Client: The target is the Orn/Lys/Arg decarboxylase N-terminal domain protein from Limosilactobacillus.

Target sequence: MAKLKIATTDDAKQYFTTNRKLVDVHDTDFVDVSAVVIDEDDIDVLEAVRKTEFGIPVFIETKNPDAVDAKILSQIYQLIDTNDKYDQNLVNRSIDHAATKYESKILPPFFKELQSYVRDLLVRNI

Starting minibinder: QSNEELAAEFLKLILEIKRSDSLKERKRLYRRYLKFGNENLDAILEVFSDMAENDPEALEKIRRKIYN

In silico complex, binder last:
Amino acid sequence: MAKLKIATTDDAKQYFTTNRKLVDVHDTDFVDVSAVVIDEDDIDVLEAVRKTEFGIPVFIETKNPDAVDAKILSQIYQLIDTNDKYDQNLVNRSIDHAATKYESKILPPFFKELQSYVRDLLVRNI
Amino acid sequence: QSNEELAAEFLKLILEIKRSDSLKERKRLYRRYLKFGNENLDAILEVFSDMAENDPEALEKIRRKIYN
Repeated sequence: MAKLKIATTDDAKQYFTTNRKLVDVHDTDFVDVSAVVIDEDDIDVLEAVRKTEFGIPVFIETKNPDAVDAKILSQIYQLIDTNDKYDQNLVNRSIDHAATKYESKILPPFFKELQSYVRDLLVRNI
Repeated sequence: QSNEELAAEFLKLILEIKRSDSLKERKRLYRRYLKFGNENLDAILEVFSDMAENDPEALEKIRRKIYN
């Protein structure tokens, strides 16, 4: 069975590799996409993804992880810190794992419950 | 580290976020939570799946601890 595509940008794709096909975030309706990898300049893409497909894991690449807004953090799978602690193998594995889990749609109910709870904790009193 | 120890550390990070006093601290702990979860995702999912199937009372005790 063919793997779904990763939606990304010319800038963001420099920081990861994959065996999945790539599509530009502006050239897709996300129907055949299992993960999105963008940088902080493309945060408007997050809104587009959530309007079309809820649950697609979104990764945001940043050199300044402390500056990312908590409401953005609560909507994404992971930040990719592209500073001096960058580990491409770990990033590639994380993206592949998230995409595979999305394709299978098999997460334990308790894990999903915890994810929702932690997102709510992050944005409380904002 | 065993799968159970990794899952316990994951839950500990959640409790630290719950107890945090500031948005800056919550954001820092949230990033650690995401990093740790992604690095150890298979181990954590295996523990929760096994617990749900074979020891649901243990899972309920965890739920009470987290939400209390």

Consultant: All structures and outcomes here are computed predictions, untested by experiment.

Client: Binder Y30, in helix 2, rests against target L73, V118 and L122. Does the Y30->L mutant enhance binding?

Consultant: No, it sharply reduces predicted binding. The mutant has no reliable placement on the target. Leucine is hydrophobic too, but probably lacks the reach and broad ring needed to span those side chains.

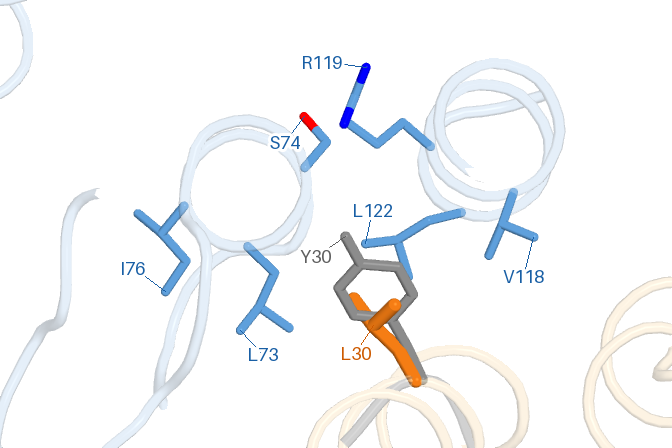
Y30->L laid onto the parent's pose, with the old side chain gray, the new one orange, and target residues including L73, V118 and L122 blue. Each close-up shows one of several predicted models, with close polar atoms joined by dashes; a bond that most other predictions lack is treated as absent in the text.

Client: In helix 1, binder I17 touches target L121. Is binding enhanced by I17->E?

Consultant: No, it is predicted to be greatly diminished, and no convincing bound arrangement emerges. The likely cost is putting a charge, which prefers water, against a nonpolar leucine.

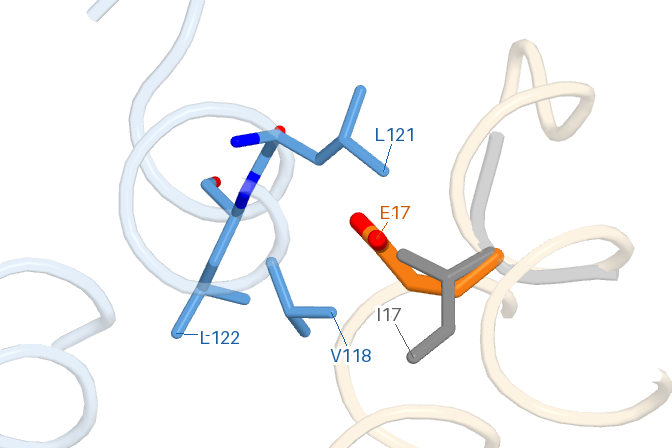
I17->E overlaid on the parent's pose, beside target V118, L121 and L122.

Client: Binder F48 sits against target F110, F111 and L114. Is F48->V bad news for binding?

Consultant: No, the prediction is about neutral, so the parent sequence stays. Valine keeps target F110 and F111 but loses L114, which binder I66 now reaches. Elsewhere, binder I14, I62 and Y67 give up interactions. The remaining hydrophobic packing may be enough to compensate.

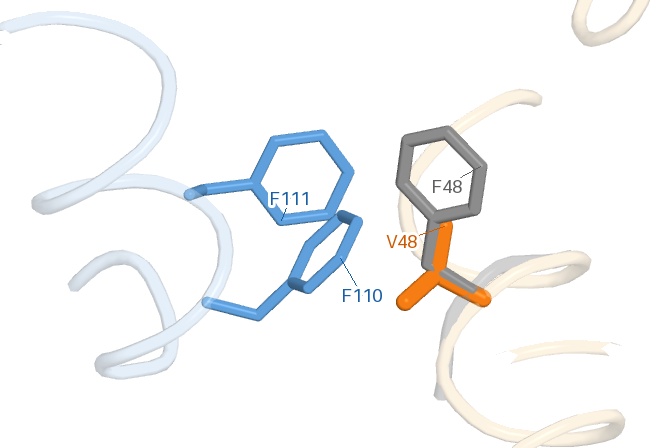
F48->V near target F110 and F111, with the old binder laid onto the new pose.

Client: Binder R31 lies against target P65 and L79 and forms a salt bridge with D66. Should I prioritize R31->L?

Consultant: No particular reason to; predicted binding is essentially unchanged. Leucine keeps the nonpolar contacts and loses the salt bridge, while binder N38 gains a hydrogen bond to target S94. Either the salt bridge adds little or the new bond offsets it.

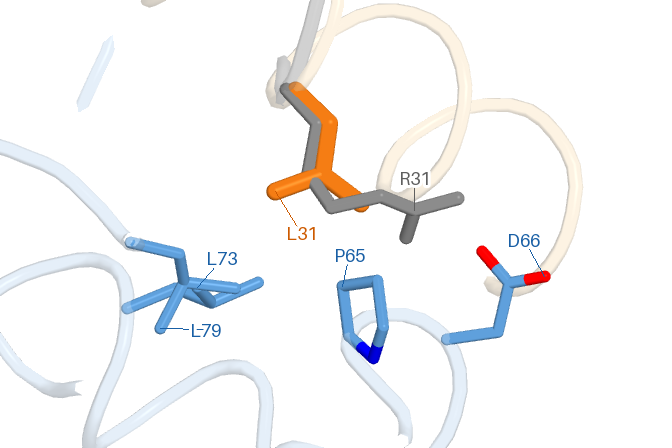
R31->L beside target P65, D66, L73 and L79.

Client: Binder E4, in helix 1, has no lasting contact with the target. Does E4->K enhance binding?

Consultant: Yes, it enhances predicted binding, and this mutant becomes the parent sequence. The contacts don't explain why: lysine also stays off the target, binder K27 loses target L73, and binder N38 loses its hydrogen bond to target Q78. An effect of overall charge is possible.

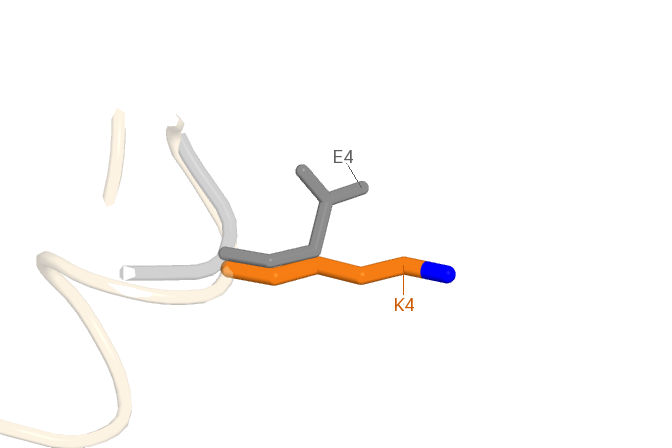
E4->K, with no target residue near enough to draw.

Client: Binder K27 hydrogen-bonds to the backbone of target D66 and V68 and touches A70. Is binding enhanced by K27->R?

Consultant: No, modelled binding is much diminished. Arginine holds no stable contact there. Binder K18 and L23 also lose their interactions with target L121, R124 and I126, although binder R26 picks up I126. The site probably suits lysine's compact amino group better than arginine's wide, flat tip, despite their shared charge.

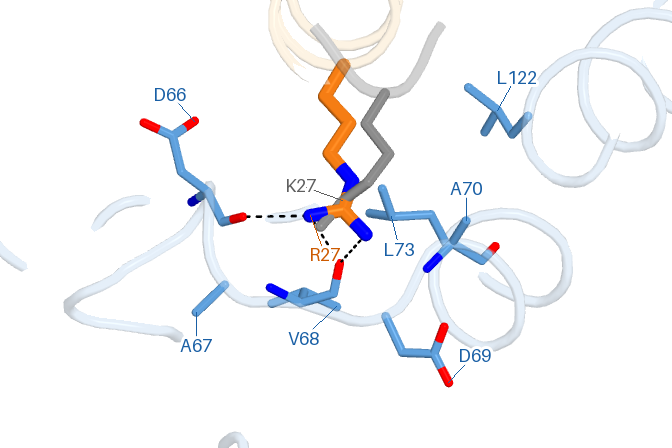
K27->R among target residues including D66, V68 and A70.

Client: Binder S49 grazes target P108. Binder I66 meets target Y117 through packing and a backbone hydrogen bond, while binder Y67 touches target E113 and Y117 and hydrogen-bonds to E113. Is S49->T + I66->L + Y67->L bad news?

Consultant: Yes, predicted binding suffers badly. Binder T49 remains peripheral, L66 only skims target L114 and Y117, and binder L67 keeps its packing. The hydrogen bonds from positions 66 and 67 disappear, and binder K18 and R26 lose interactions with target R124. Loosening around target Y117 may be responsible, but no single substitution can be blamed.

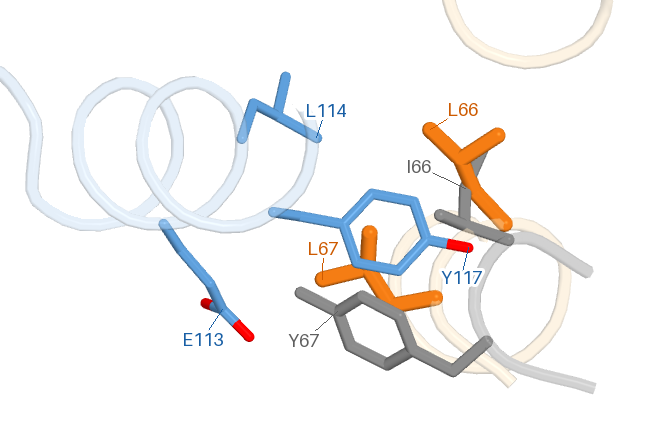
I66->L + Y67->L beside target E113, L114 and Y117.

Client: Should I prioritize Y67->M, replacing just that binder tyrosine against target E113 and Y117?

Consultant: Yes, prioritize it; predicted binding rises, and M67 joins K4 in the parent sequence. Methionine gives up the hydrogen bond but still touches target E113 and Y117, and adds F110 and L114. Its flexible, unbranched chain plausibly fits into a hydrophobic patch that neither tyrosine nor leucine reaches from this position.

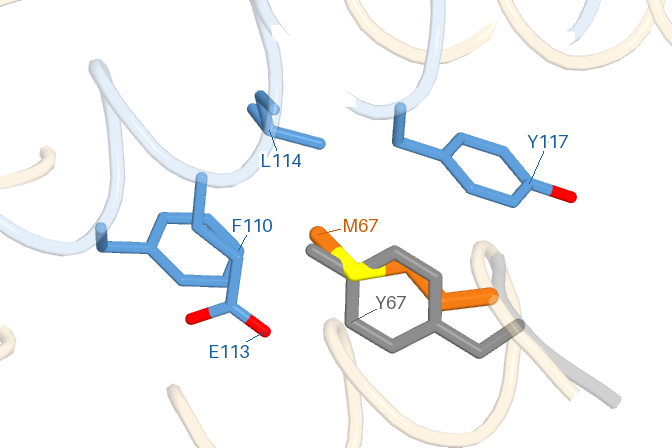
Y67->M with target F110, E113, L114 and Y117.

Client: Binder D42 forms a salt bridge with target K101, binder F48 contacts target F110, F111 and L114, and binder S49 brushes target P108. Does D42->E + F48->W + S49->T enhance binding?

Consultant: No, it reduces predicted binding. The new side chains keep the same partners, but binder I44 loses target F111 and binder L45 loses target L107. The bulky tryptophan might displace its neighbours, though its effect isn't isolated.

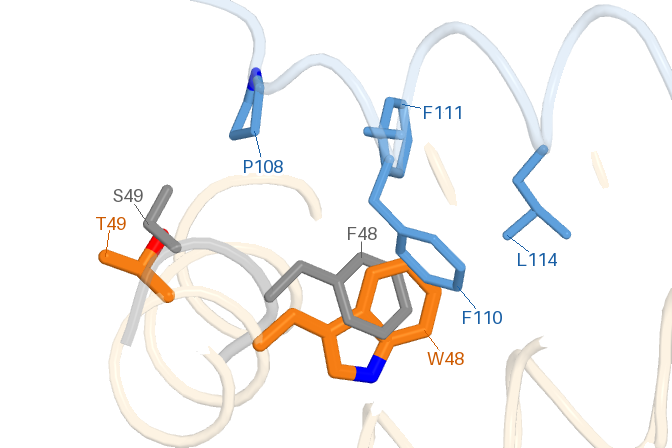
F48->W + S49->T near target P108, F110, F111 and L114.

Client: Binder Y30 now contacts target L73, S74, V118, R119 and L122. Binder L34 and L59 touch target Q78 and F110, respectively. Is binding enhanced by Y30->L + L34->M + L59->S?

Consultant: No, it is expected to fall steeply. Binder L30 keeps only target L122, binder M34 has no settled partner, and binder S59 still meets target F110. Binder K18 and R26 lose hydrogen bonds near the target's C-terminus. This fits the earlier result for Y30->L, although the other substitutions may contribute.

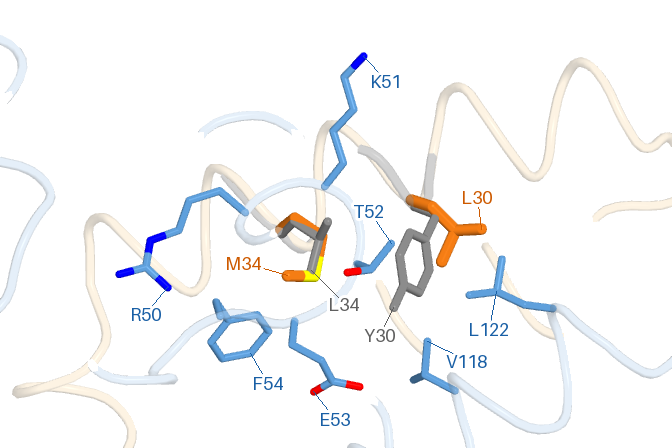
Y30->L + L34->M with target R50 through F54, V118 and L122, the old binder laid onto the new pose.

Client: Binder K65, in helix 3, makes no consistent target contact. Is K65->R bad news for binding?

Consultant: Yes, binding suffers heavily in the prediction. Arginine doesn't engage the target either, so the contacts leave this drop unexplained.

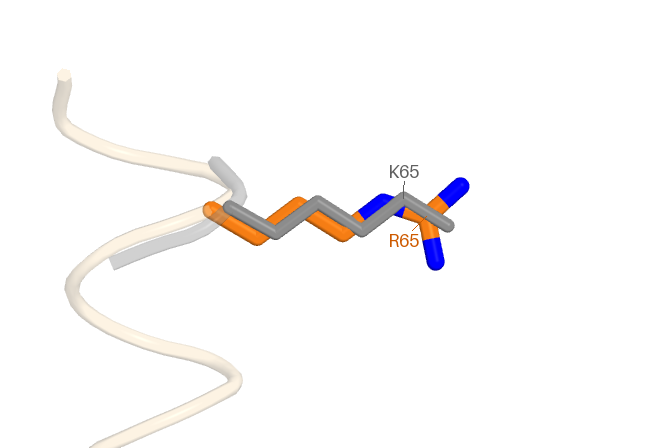
K65->R, with no target residue close enough to show.

Client: Binder Q1, K4 and A7 have no regular partners on the target. Should I prioritize Q1->M + K4->A + A7->V?

Consultant: No, deprioritize it; computed binding falls. The replacements also stay off the target, so contacts offer no explanation. Removing binder K4 may undo its earlier benefit, but it doesn't change alone here.

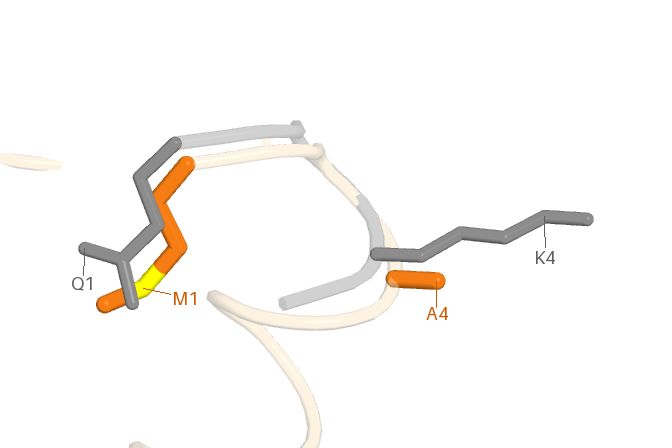
Q1->M + K4->A, with no target residue within drawing range.

Client: Binder K4 and L6 sit outside the interface, while binder M67 nestles among target F110, E113, L114 and Y117. Does K4->E + L6->K + M67->P enhance binding?

Consultant: No, it greatly reduces predicted binding, leaving no trustworthy model of the complex. The mutant removes both substitutions adopted so far, and proline may also distort the local backbone. Their effects can't be separated from that of L6->K.

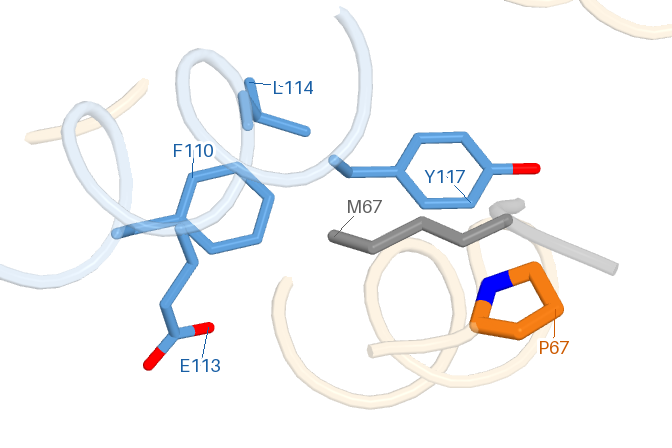
M67->P with target F110, E113, L114 and Y117.

Client: Binder F10 leans on target F111, while binder E16 and R19 have no persistent target contacts. Is binding enhanced by F10->Y + E16->Q + R19->Y?

Consultant: Yes, predicted binding is enhanced, and all three enter the parent sequence. Binder Y10 keeps target F111 and adds L114, and binder E39 now touches target L90. Binder Q16 and Y19 stay off the interface. The broader packing may help, but the gain belongs to the set.

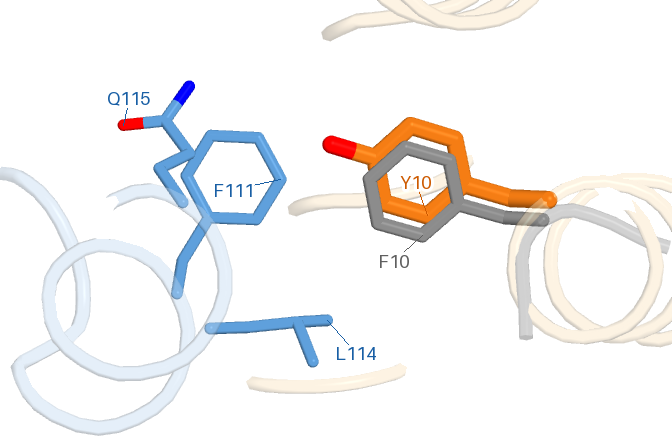
F10->Y beside target F111, L114 and Q115.

Client: Binder D42 pairs with the charge of target K101, and binder I44 and L59 contact target F111 and F110, respectively. Is D42->E + I44->T + L59->I bad news?

Consultant: Yes, modelled binding suffers severely. Binder E42 loses the salt bridge and only brushes target H97. Binder T44 scarcely reaches target F111, while binder I59 retains target F110. Weaker packing and lost charge pairing could both matter. Since glutamate keeps the bridge in the earlier D42->E mutant, its loss seems to depend on context.

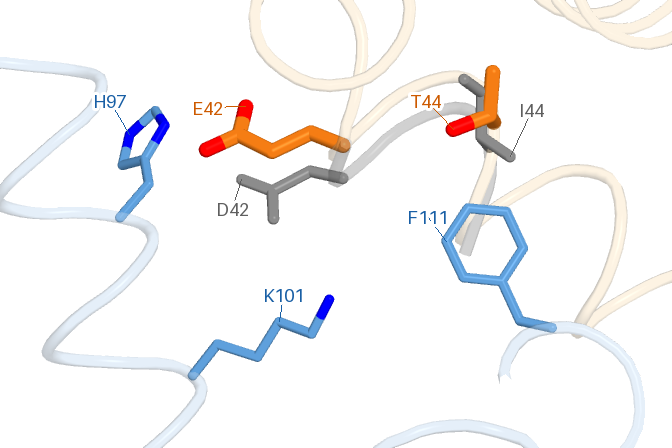
D42->E + I44->T near target H97, K101 and F111.

Client: Binder Y33 touches target V118, binder L45 lies across target L107, P108 and F111, and binder N68 grazes target Y117. Should I prioritize Y33->F + L45->A + N68->D?

Consultant: No, deprioritize it; binding is predicted to fall. Binder F33 keeps target V118, but binder A45 reaches only target P108, and binder D68 has no stable partner. Elsewhere on the binder, I14, I17 and L41 gain contacts, while E39 loses target L90 and binder M67 loses target F110. Alanine may leave a hydrophobic gap, though the other substitutions could share the cost.

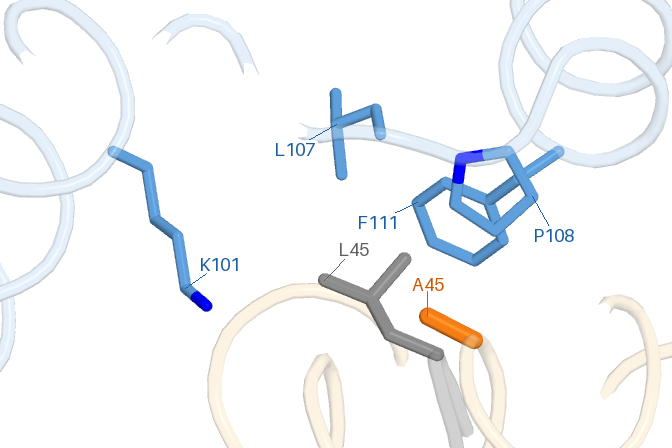
L45->A beside target K101, L107, P108 and F111.

Client: Which design comes out best overall?

Consultant: The one carrying E4->K + F10->Y + E16->Q + R19->Y + Y67->M. It is predicted to bind far better than the starting design, with a confidently modelled interface.

Its sequence: QSNKELAAEYLKLILQIKYSDSLKERKRLYRRYLKFGNENLDAILEVFSDMAENDPEALEKIRRKIMN

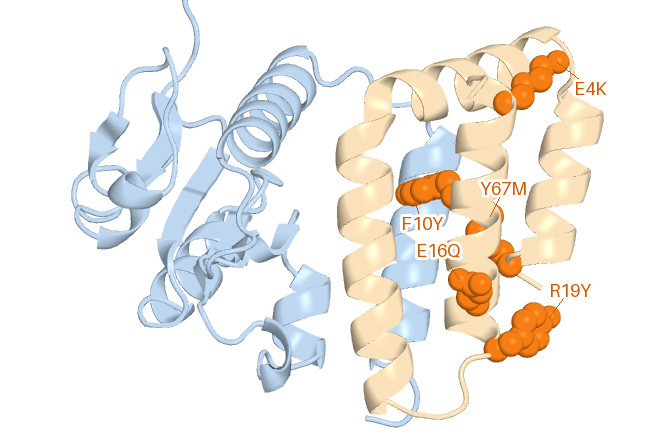
The whole final complex, with the target pale blue, the binder pale orange and the side chains changed from the start as orange spheres.

Client: So what does this target want from a binder?

Consultant: The predictions favor broad hydrophobic coverage of target F110, F111, L114, Y117, V118, L121 and L122. On the binder, the clearest evidence supports a large aromatic at 30, a nonpolar side chain at 17 and flexible methionine at 67. Combined substitutions give less direct support to tyrosine at 10 and to keeping I44, L45 and I66.

Polar anchors border that surface. Binder position 27 favors lysine for bonding to the backbone of target D66 and V68. The best model also has binder R26 bonding to the target's C-terminal backbone, N38 to target Y77 and Q78, and binder D42 and R63 pairing with target K101 and E113, though none of those four is changed alone. Binder positions 31 and 48 tolerate smaller hydrophobic residues, without gain.

The predictions argue against a negative charge at binder position 17, shrinking 30 to leucine, and swapping lysine for arginine at 27 or 65. They also prefer lysine at 4, which, like position 65, appears to matter without steadily touching the target.